# Edits to a minibinder against a Diaphorobacter SCP2 domain

The target was an SCP2 sterol-binding domain-containing protein from Diaphorobacter, possibly represented here by a single domain. Its site comprised an exposed strand edge, the helices on either side and nearby loops. All structures and binding outcomes below came from computational prediction, and none was measured in an assay.

Target sequence: MEQDSLLRIFESIPEHVNRNAHLVHRGRYMNARLKISLADVPYLMEIRDGKIAQLTRTFPLFQTTDLVISAGSDAWAALWEKFPKAGWHDIFALHKRGAMQIEGESQVLFSNLQYLKDVLNTPRLRHGA

Starting minibinder, 74 residues: GMRFVLNEEDVEAFFRQQFPGLSFRELKRLAERMAAAGVTEEGVREAMEPYRKDFSQEDYDILVNILVYLWEMQ

The predicted pose of the binder on its target:
């Protein structure tokens, strides 16, 4: 998958999440800033009360984040396949194989893990129901 | 807050802080048994339902998600 297509797919996440009332409700207690990097392209994602309030490619100077999630283009592309292969299907599986780094506040990650996985997996919806 | 990389040592430290009365070793053994049995992530979450009432909703979610992490890392 080409890099530009990957970035366009990632940038669709706020629309998919914010239109999904069930997902927003499940994440309603999450308020966090995430740095999510697709290869060398970092994004700042701000989650407020389970909605994606901001997704930008620029960071204010000294911006802090609660979580950092980084992976190469191959890992994100594999995660977003309609039927991801075992070992490429989940952020923890990607982390286990060294294809994704996850760091930051443990409480933010573990309090919100299922919601976060669903947010990051919304690009799979482009394949239809 | 302090930055740390996701790894078992940091997860154990967080677990001990959050659940001082529980055994990380026993949780890890449970993860190992479930992984050996071929349990899915949904199966891991379902297996914990009998214990939901013993925790606040936030603590329950944290505990289950740590178990999911340990299970996946098997």
């Amino acid at each position: 998958m080409e890099q530009d297509s990957l970035l366009r797919i990632f940038e669709s996440i706020p629309e998919h999440v914010n239109r999904n009332a069930h997902l927003v409700h499940r994440g309603r207690y999450m308020n966090a800033r995430l740095k999510i990097s697709l290869a060398d392209v970092p994004y700042l994602m701000e989650i407020r009360d389970g909605k994606i309030a901001q997704l930008t490619r620029t960071f204010p100077l000294f911006q802090t984040t609660d979580l950092v999630i980084s992976a190469g283009s191959d890992a994100w592309a594999a995660l977003w396949e309609k039927f991801p292969k075992a070992g490429w299907h989940d952020i923890f599986a990607l982390h286990k194989r060294g294809a994704m780094q996850i760091e930051g506040e443990s409480q933010v990650l573990f309090s919100n893990l299922q919601y976060l996985k669903d947010v990051l997996n919304t690009p799979r919806l482009r394949h239809g129901a | 807050g302090m930055r740390f990389v996701l790894n078992e040592e940091d997860v154990e430290a967080f677990f001990r802080q959050q659940f001082p009365g529980l055994s990380f070793r026993e949780l890890k053994r449970l993860a190992e048994r479930m992984a050996a049995a071929g349990v899915t992530e949904e199966g891991v979450r379902e297996a914990m339902e009998p214990y939901r009432k013993d925790f606040s909703q936030e603590d329950y979610d944290i505990l289950v998600n740590i178990l999911v992490y340990l299970w996946e890392m098997q």

Each mutant was built on and compared with the best design so far, called the working design. All edits were made in the binder.

## 1. R45A/I66T

R45A/I66T gave a worse predicted binder and was dropped. Binder Arg45 had rested against target Gln114, albeit near the like-charged Lys117, whereas alanine made no lasting contact. Binder Ile66 had packed against target Phe110, which the smaller, polar threonine only grazed. Reduced packing probably outweighed any relief of charge repulsion, although the two edits could not be separated.

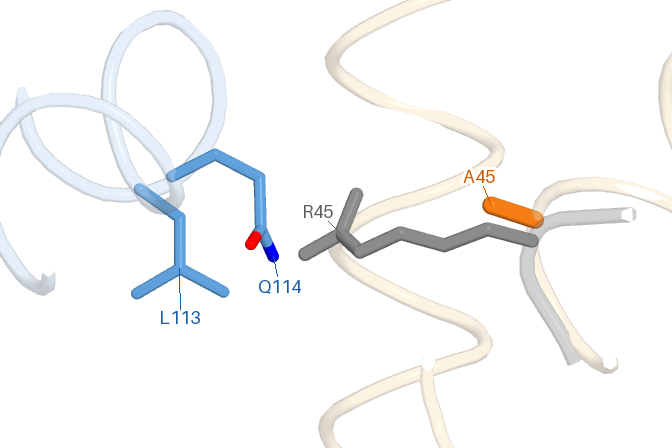
R45A beside target Leu113 and Gln114, with the old side chain in gray, the new one in orange and target residues in blue. In every panel, a dashed line is a polar contact in that particular model; only those that persist from model to model count as bonds in the text.

## 2. F14E/N65M

Against the target, F14E/N65M made for a far worse predicted binder, and it was discarded. Binder Phe14 had lain against target Ser106, Gln107 and Phe110. Binder Asn65 had hydrogen-bonded to the Phe110 backbone while contacting that residue and Leu113. The mutant could not be placed reliably, so its contacts were unknown. A charge beside an aromatic ring and the loss of a hydrogen-bonding amide were both plausible costs.

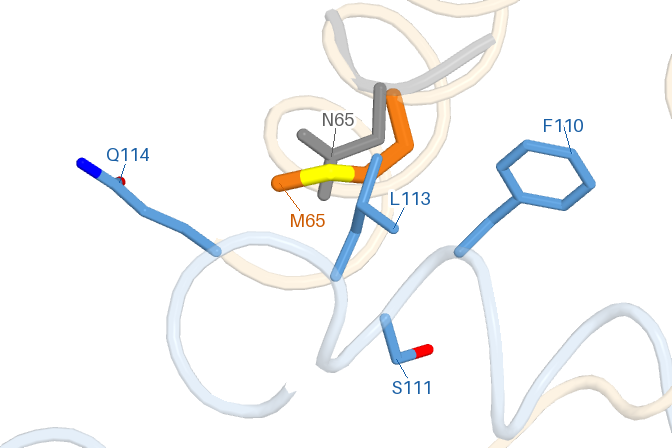
N65M, laid onto the earlier design's pose, near target Phe110, Ser111, Leu113 and Gln114.

## 3. I62M/Q74Y

With I62M/Q74Y present, the binder's predicted hold loosened, and neither edit was kept. Binder Met62 retained isoleucine's contacts with target Phe110 and Ser111 and added Gln107, while binder Tyr74 preserved a backbone hydrogen bond to target Lys96. Elsewhere, binder Glu58 lost its hydrogen bond to target Ser111. These small changes did not clearly explain the decline.

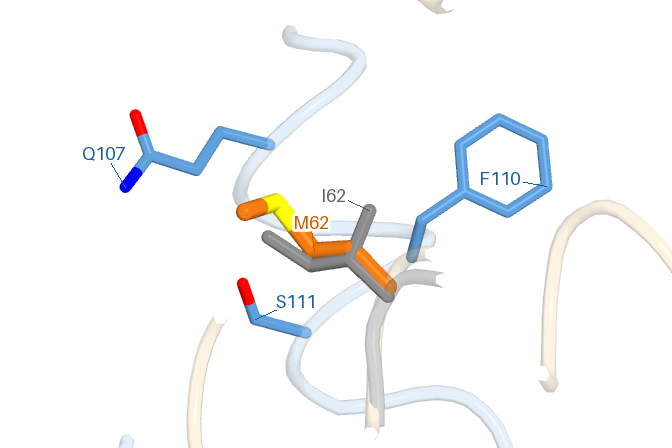
I62M with target Gln107, Phe110 and Ser111.

## 4. I66Y

I66Y appeared to hurt predicted binding and was set aside. Like isoleucine, binder Tyr66 packed against target Phe110, but the bond from binder Glu58 to target Ser111 was again absent. A large, rigid ring may have fitted here less well than a compact aliphatic side chain.

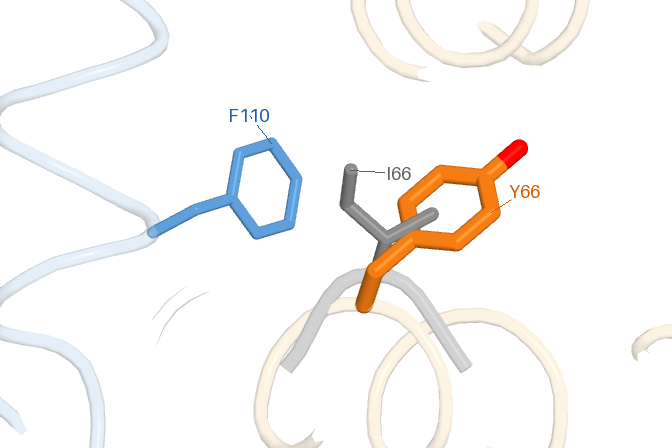
I66Y beside target Phe110.

## 5. M2Q/L6W

Introducing M2Q/L6W led to looser predicted binding, so the working design stood. Binder Leu6, in a loop, had nestled among target Phe92, His95, Ile102, Leu109 and Phe110. Tryptophan shifted its packing from Phe92 and His95 to Glu103 and Ser106 and lost the backbone pairing with Ile102. Binder Gln2 gained a backbone bond to target Ser106, but binder Phe4 stopped packing on target Gly104 and Glu105. The bulky indole may have displaced the binder's strand, though its effect was not isolated.

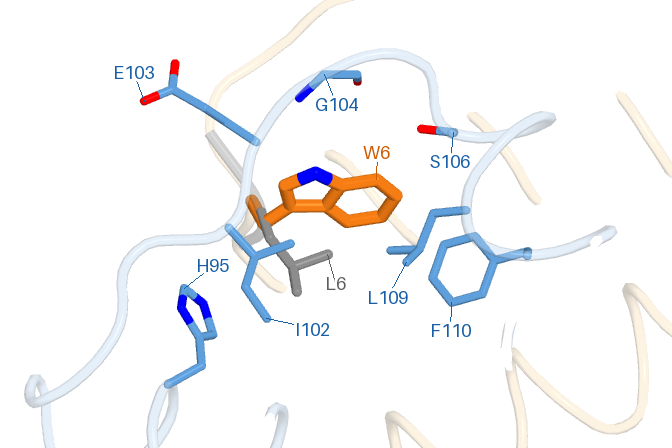
L6W among target residues including His95, Ile102, Leu109 and Phe110.

## 6. L6I/E41A

L6I/E41A gave a worse predicted binder and was not retained. Binder Ile6 kept leucine's backbone bonds but no longer packed on target Phe92, His95 or Phe110, suggesting that branching close to the backbone suited this hollow poorly. Alanine removed the salt bridge between binder Glu41 and target Lys117, along with a possible repulsion from target Asp90. Either edit could have been responsible.

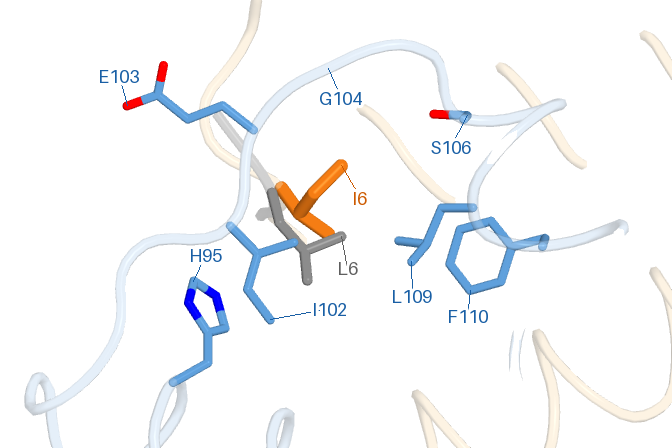
L6I among target residues including His95, Ile102, Leu109 and Phe110.

## 7. E41D

Against the target, E41D made for a worse predicted binder and was dropped. Binder Asp41 kept the negative charge but, being a methylene shorter, only brushed target Lys117. A new hydrogen bond from binder Arg45 to target Gln114 did not compensate. The salt bridge apparently depended on reach as well as charge.

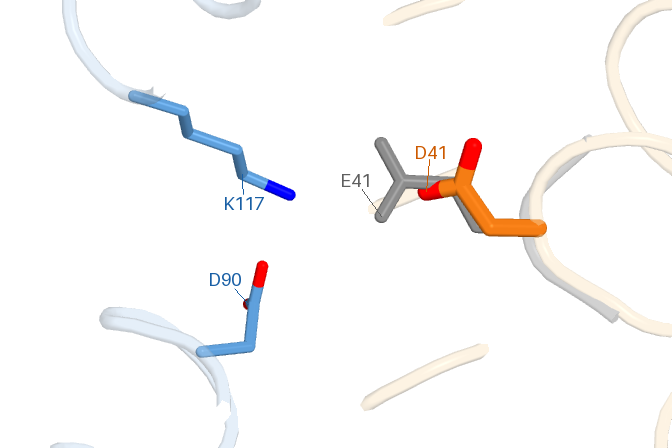
E41D with target Asp90 and Lys117.

## 8. V5L/Y69H

With V5L/Y69H present, the predicted hold loosened greatly, and the mutant was discarded. Binder Val5 had contacted target Glu103, and binder Tyr69 had packed against target Phe92 and Phe110. No trustworthy placement emerged for the mutant. The smaller, more polar histidine may have covered those rings poorly, or leucine, which favors strands less than valine, may have unsettled the binder's strand.

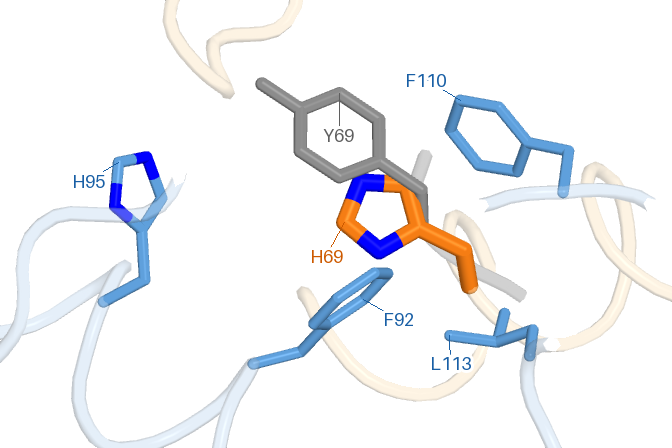
Y69H near target Phe92, His95, Phe110 and Leu113.

## 9. Y51L/D54Y

Y51L/D54Y appeared to help predicted binding, and this mutant became the working design. Both positions lay in the binder's third helix, and neither made sustained contact with the target before or after. The contacts therefore did not explain the gain. An effect on the binder's own fold was possible, but neither edit could be credited alone.

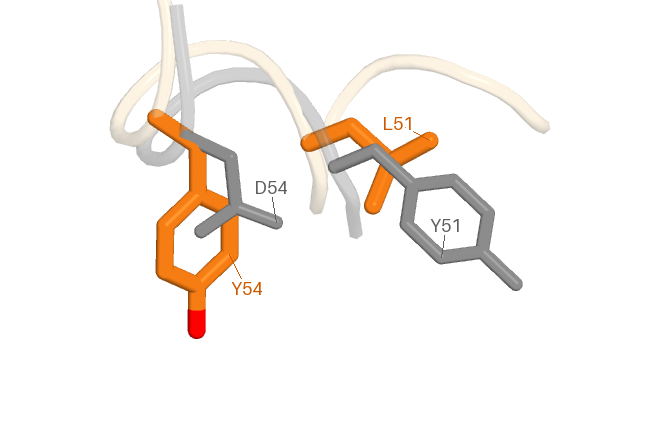
Y51L/D54Y, with no target residue close enough to be drawn.

## 10. V39F

Introducing V39F led to much looser predicted binding, and valine was kept. Neither side chain at this binder loop position touched the target consistently, so contacts offered no explanation. The larger ring may have crowded the binder's interior and disturbed the helices facing the target.

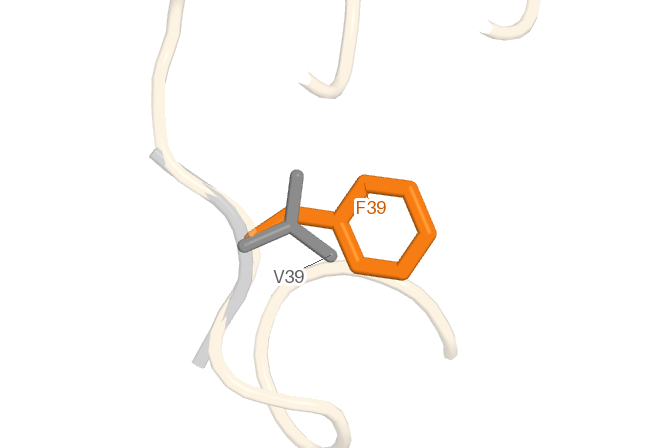
V39F, with no target residue near enough to appear.

## 11. F14W/E41Q

F14W/E41Q gave a far worse predicted binder and was rejected. Binder Trp14 met the same target residues as phenylalanine: Ser106, Gln107 and Phe110. The neutral binder Gln41 lost the salt bridge to target Lys117, although binder Arg3 gained one with target Glu105. Losing the Lys117 pairing was consistent with the earlier position 41 mutants, but tryptophan's bulk may also have contributed.

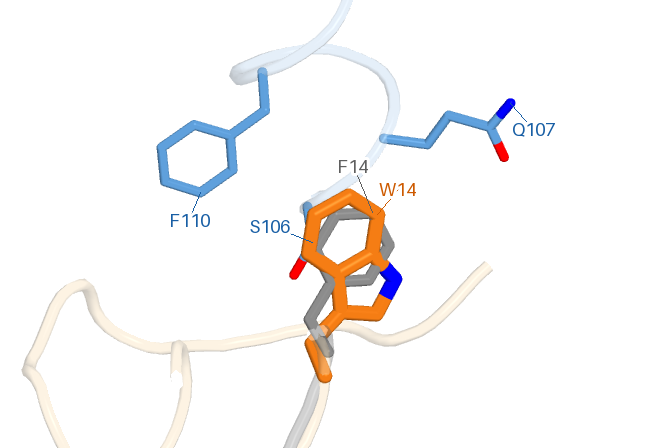
F14W against target Ser106, Gln107 and Phe110.

## 12. R16N

Against the target, R16N left predicted binding about the same and was not adopted. Position 16, in the binder's first helix, had no persistent target contact as arginine or asparagine. Its positive charge seemed dispensable.

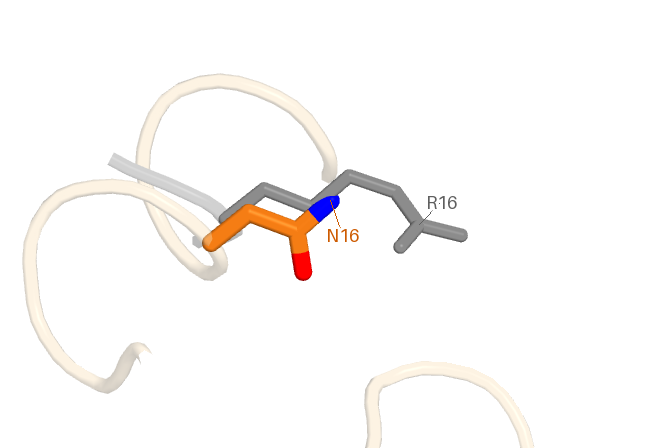
R16N, with no target residue within drawing range.

## 13. F4M

With F4M present, the predicted hold tightened, and the edit joined Y51L/D54Y in the working design. Binder Phe4 had lain along target Gly104, Glu105 and Ser106. Methionine kept the backbone pairing with Gly104 and the Ser106 contact but reached target Leu109 and Phe110. Nearby, binder Met2 gained backbone hydrogen bonds to target Ser106, and binder Arg3 packed against target Glu105. The flexible, unbranched side chain probably reached the hydrophobic patch more easily while letting the strand settle closer.

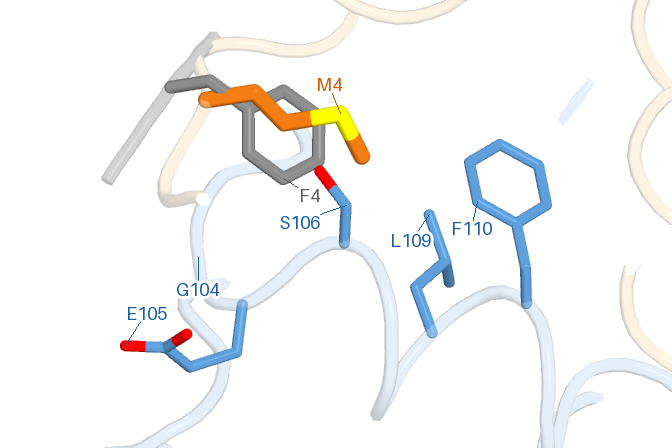
F4M with target Gly104, Glu105, Ser106, Leu109 and Phe110.

## 14. F14M

F14M appeared to hurt predicted binding and was dropped. Binder Met14 still contacted target Ser106, Gln107 and Phe110, and binder Leu6 picked up a Phe110 contact. However, binder Met4 lost target Leu109, and binder Glu58 lost its bond to target Ser111. Phenylalanine's particular size and flat shape may have mattered more than hydrophobicity alone.

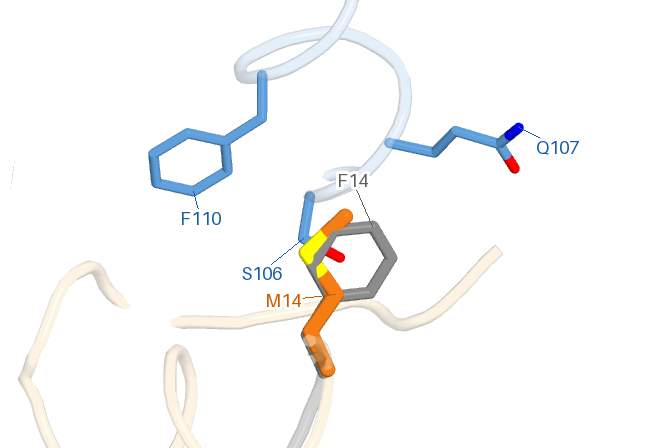
F14M against target Ser106, Gln107 and Phe110.

## 15. G1N/F14N

Introducing G1N/F14N led to much looser predicted binding, and neither edit was carried forward. Binder Asn1, like glycine, only skimmed the target. Binder Asn14 hydrogen-bonded to target Ser106 but gave up packing on Gln107 and Phe110, and binder Met4 again lost target Leu109. A polar bond was probably a poor substitute for covering Phe110, although G1N was not tested separately.

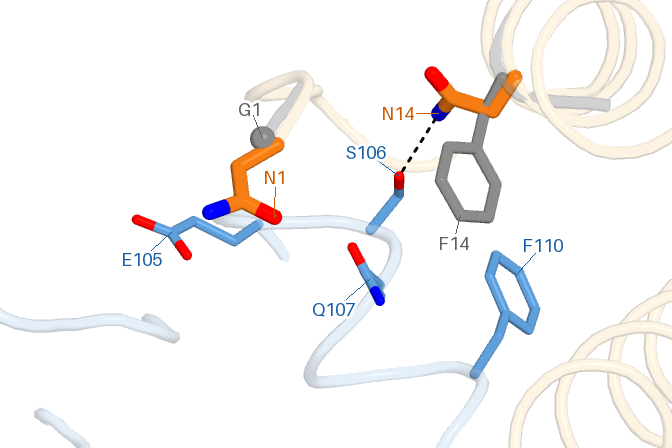
G1N/F14N near target Glu105, Ser106, Gln107 and Phe110.

## 16. E58L

E58L gave essentially no change in predicted binding, and glutamate was kept. Binder Glu58 had hydrogen-bonded to target Gln107 and Ser111, both of which leucine scarcely reached. Those bonds seemed to add little, perhaps because water could replace them. Loss of the Ser111 bond was thus unlikely to explain the earlier declines by itself.

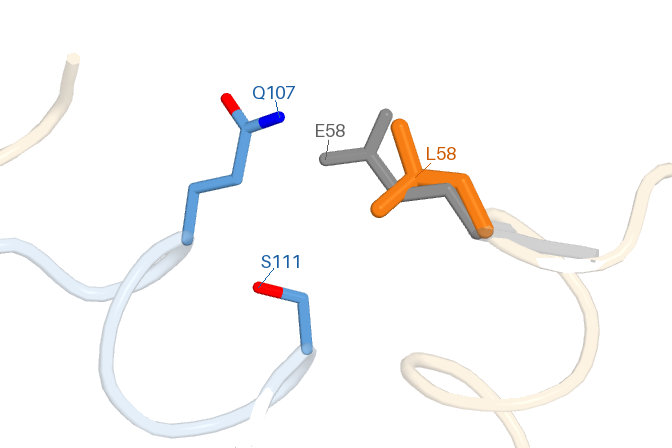
E58L beside target Gln107 and Ser111.

## 17. L6Q

Against the target, L6Q made for a far worse predicted binder and was discarded. Binder Gln6 kept the backbone bond to target His95 but lost leucine's packing on Phe92, His95 and Ile102 and the backbone pairing with Ile102. The contacts of binder Met2 with target Ser106 and binder Arg3 with target Glu105 also lapsed. A polar amide probably could not anchor the strand in this largely hydrophobic hollow.

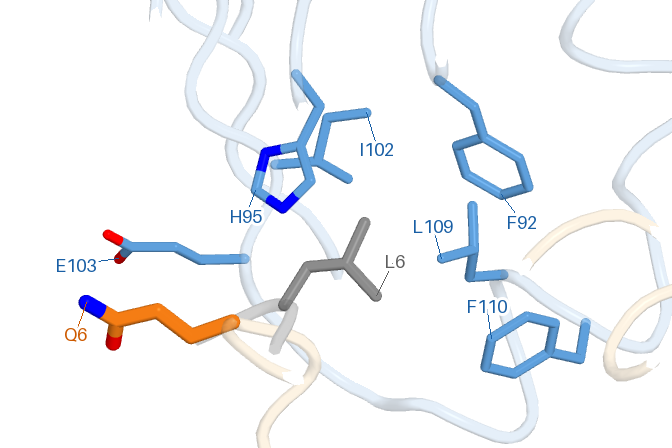
L6Q among target residues including Phe92, His95 and Ile102.

## 18. V68L

With V68L present, the predicted hold loosened, and the working design stood. Binder Val68 had lightly touched target Phe92, Leu113 and Lys117, whereas leucine grazed only Phe92. Binder Arg45 gained a hydrogen bond to target Gln114 and moved away from Lys117. These changes did not account for the decline.

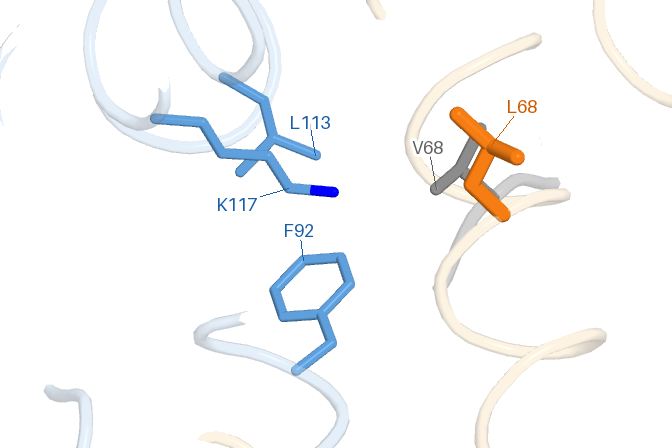
V68L near target Phe92, Leu113 and Lys117.

## The final design and what the target favored

The best design carried F4M/Y51L/D54Y. It was predicted to bind far better than the starting design, with a confidently modelled interface.

Final sequence: GMRMVLNEEDVEAFFRQQFPGLSFRELKRLAERMAAAGVTEEGVREAMEPLRKYFSQEDYDILVNILVYLWEMQ

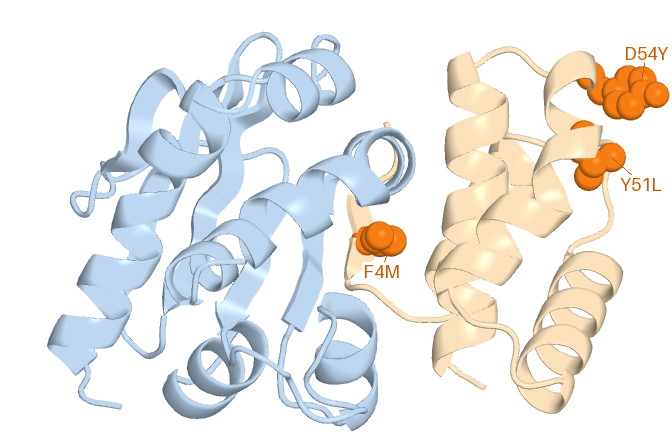
The final complex, with the target in pale blue, the binder in pale orange and the side chains changed by F4M/Y51L/D54Y as orange spheres.

The predictions favored a short binder strand paired with the target's backbone at Ile102, Gly104 and Ser106, anchored by well-fitted nonpolar side chains. Flexible methionine suited binder position 4, reaching target Leu109 and Phe110. Leucine suited position 6, against target Phe92, His95 and Ile102; mutants with larger, differently branched or polar residues there all fared worse.

Target Phe110 was the center of the packing, surrounded by binder Met4, Val11, Phe14, Ile62, Asn65 and Ile66. The predictions preferred phenylalanine at position 14 and compact isoleucine at 66. They were also consistent with keeping binder Asn65 for its bond to the Phe110 backbone and binder Tyr69 against target Phe92, although both were changed only in paired edits. At the rim, binder position 41 favored glutamate, with the charge and length to reach target Lys117, while positions 16 and 58 tolerated the replacements tried.

Away from the interface, the predictions favored binder Leu51 and Tyr54 together. They argued against enlarging binder Val39 or Val68, shortening or neutralizing binder Glu41, and trading the nonpolar packing of binder Leu6 or Phe14 for polar side chains.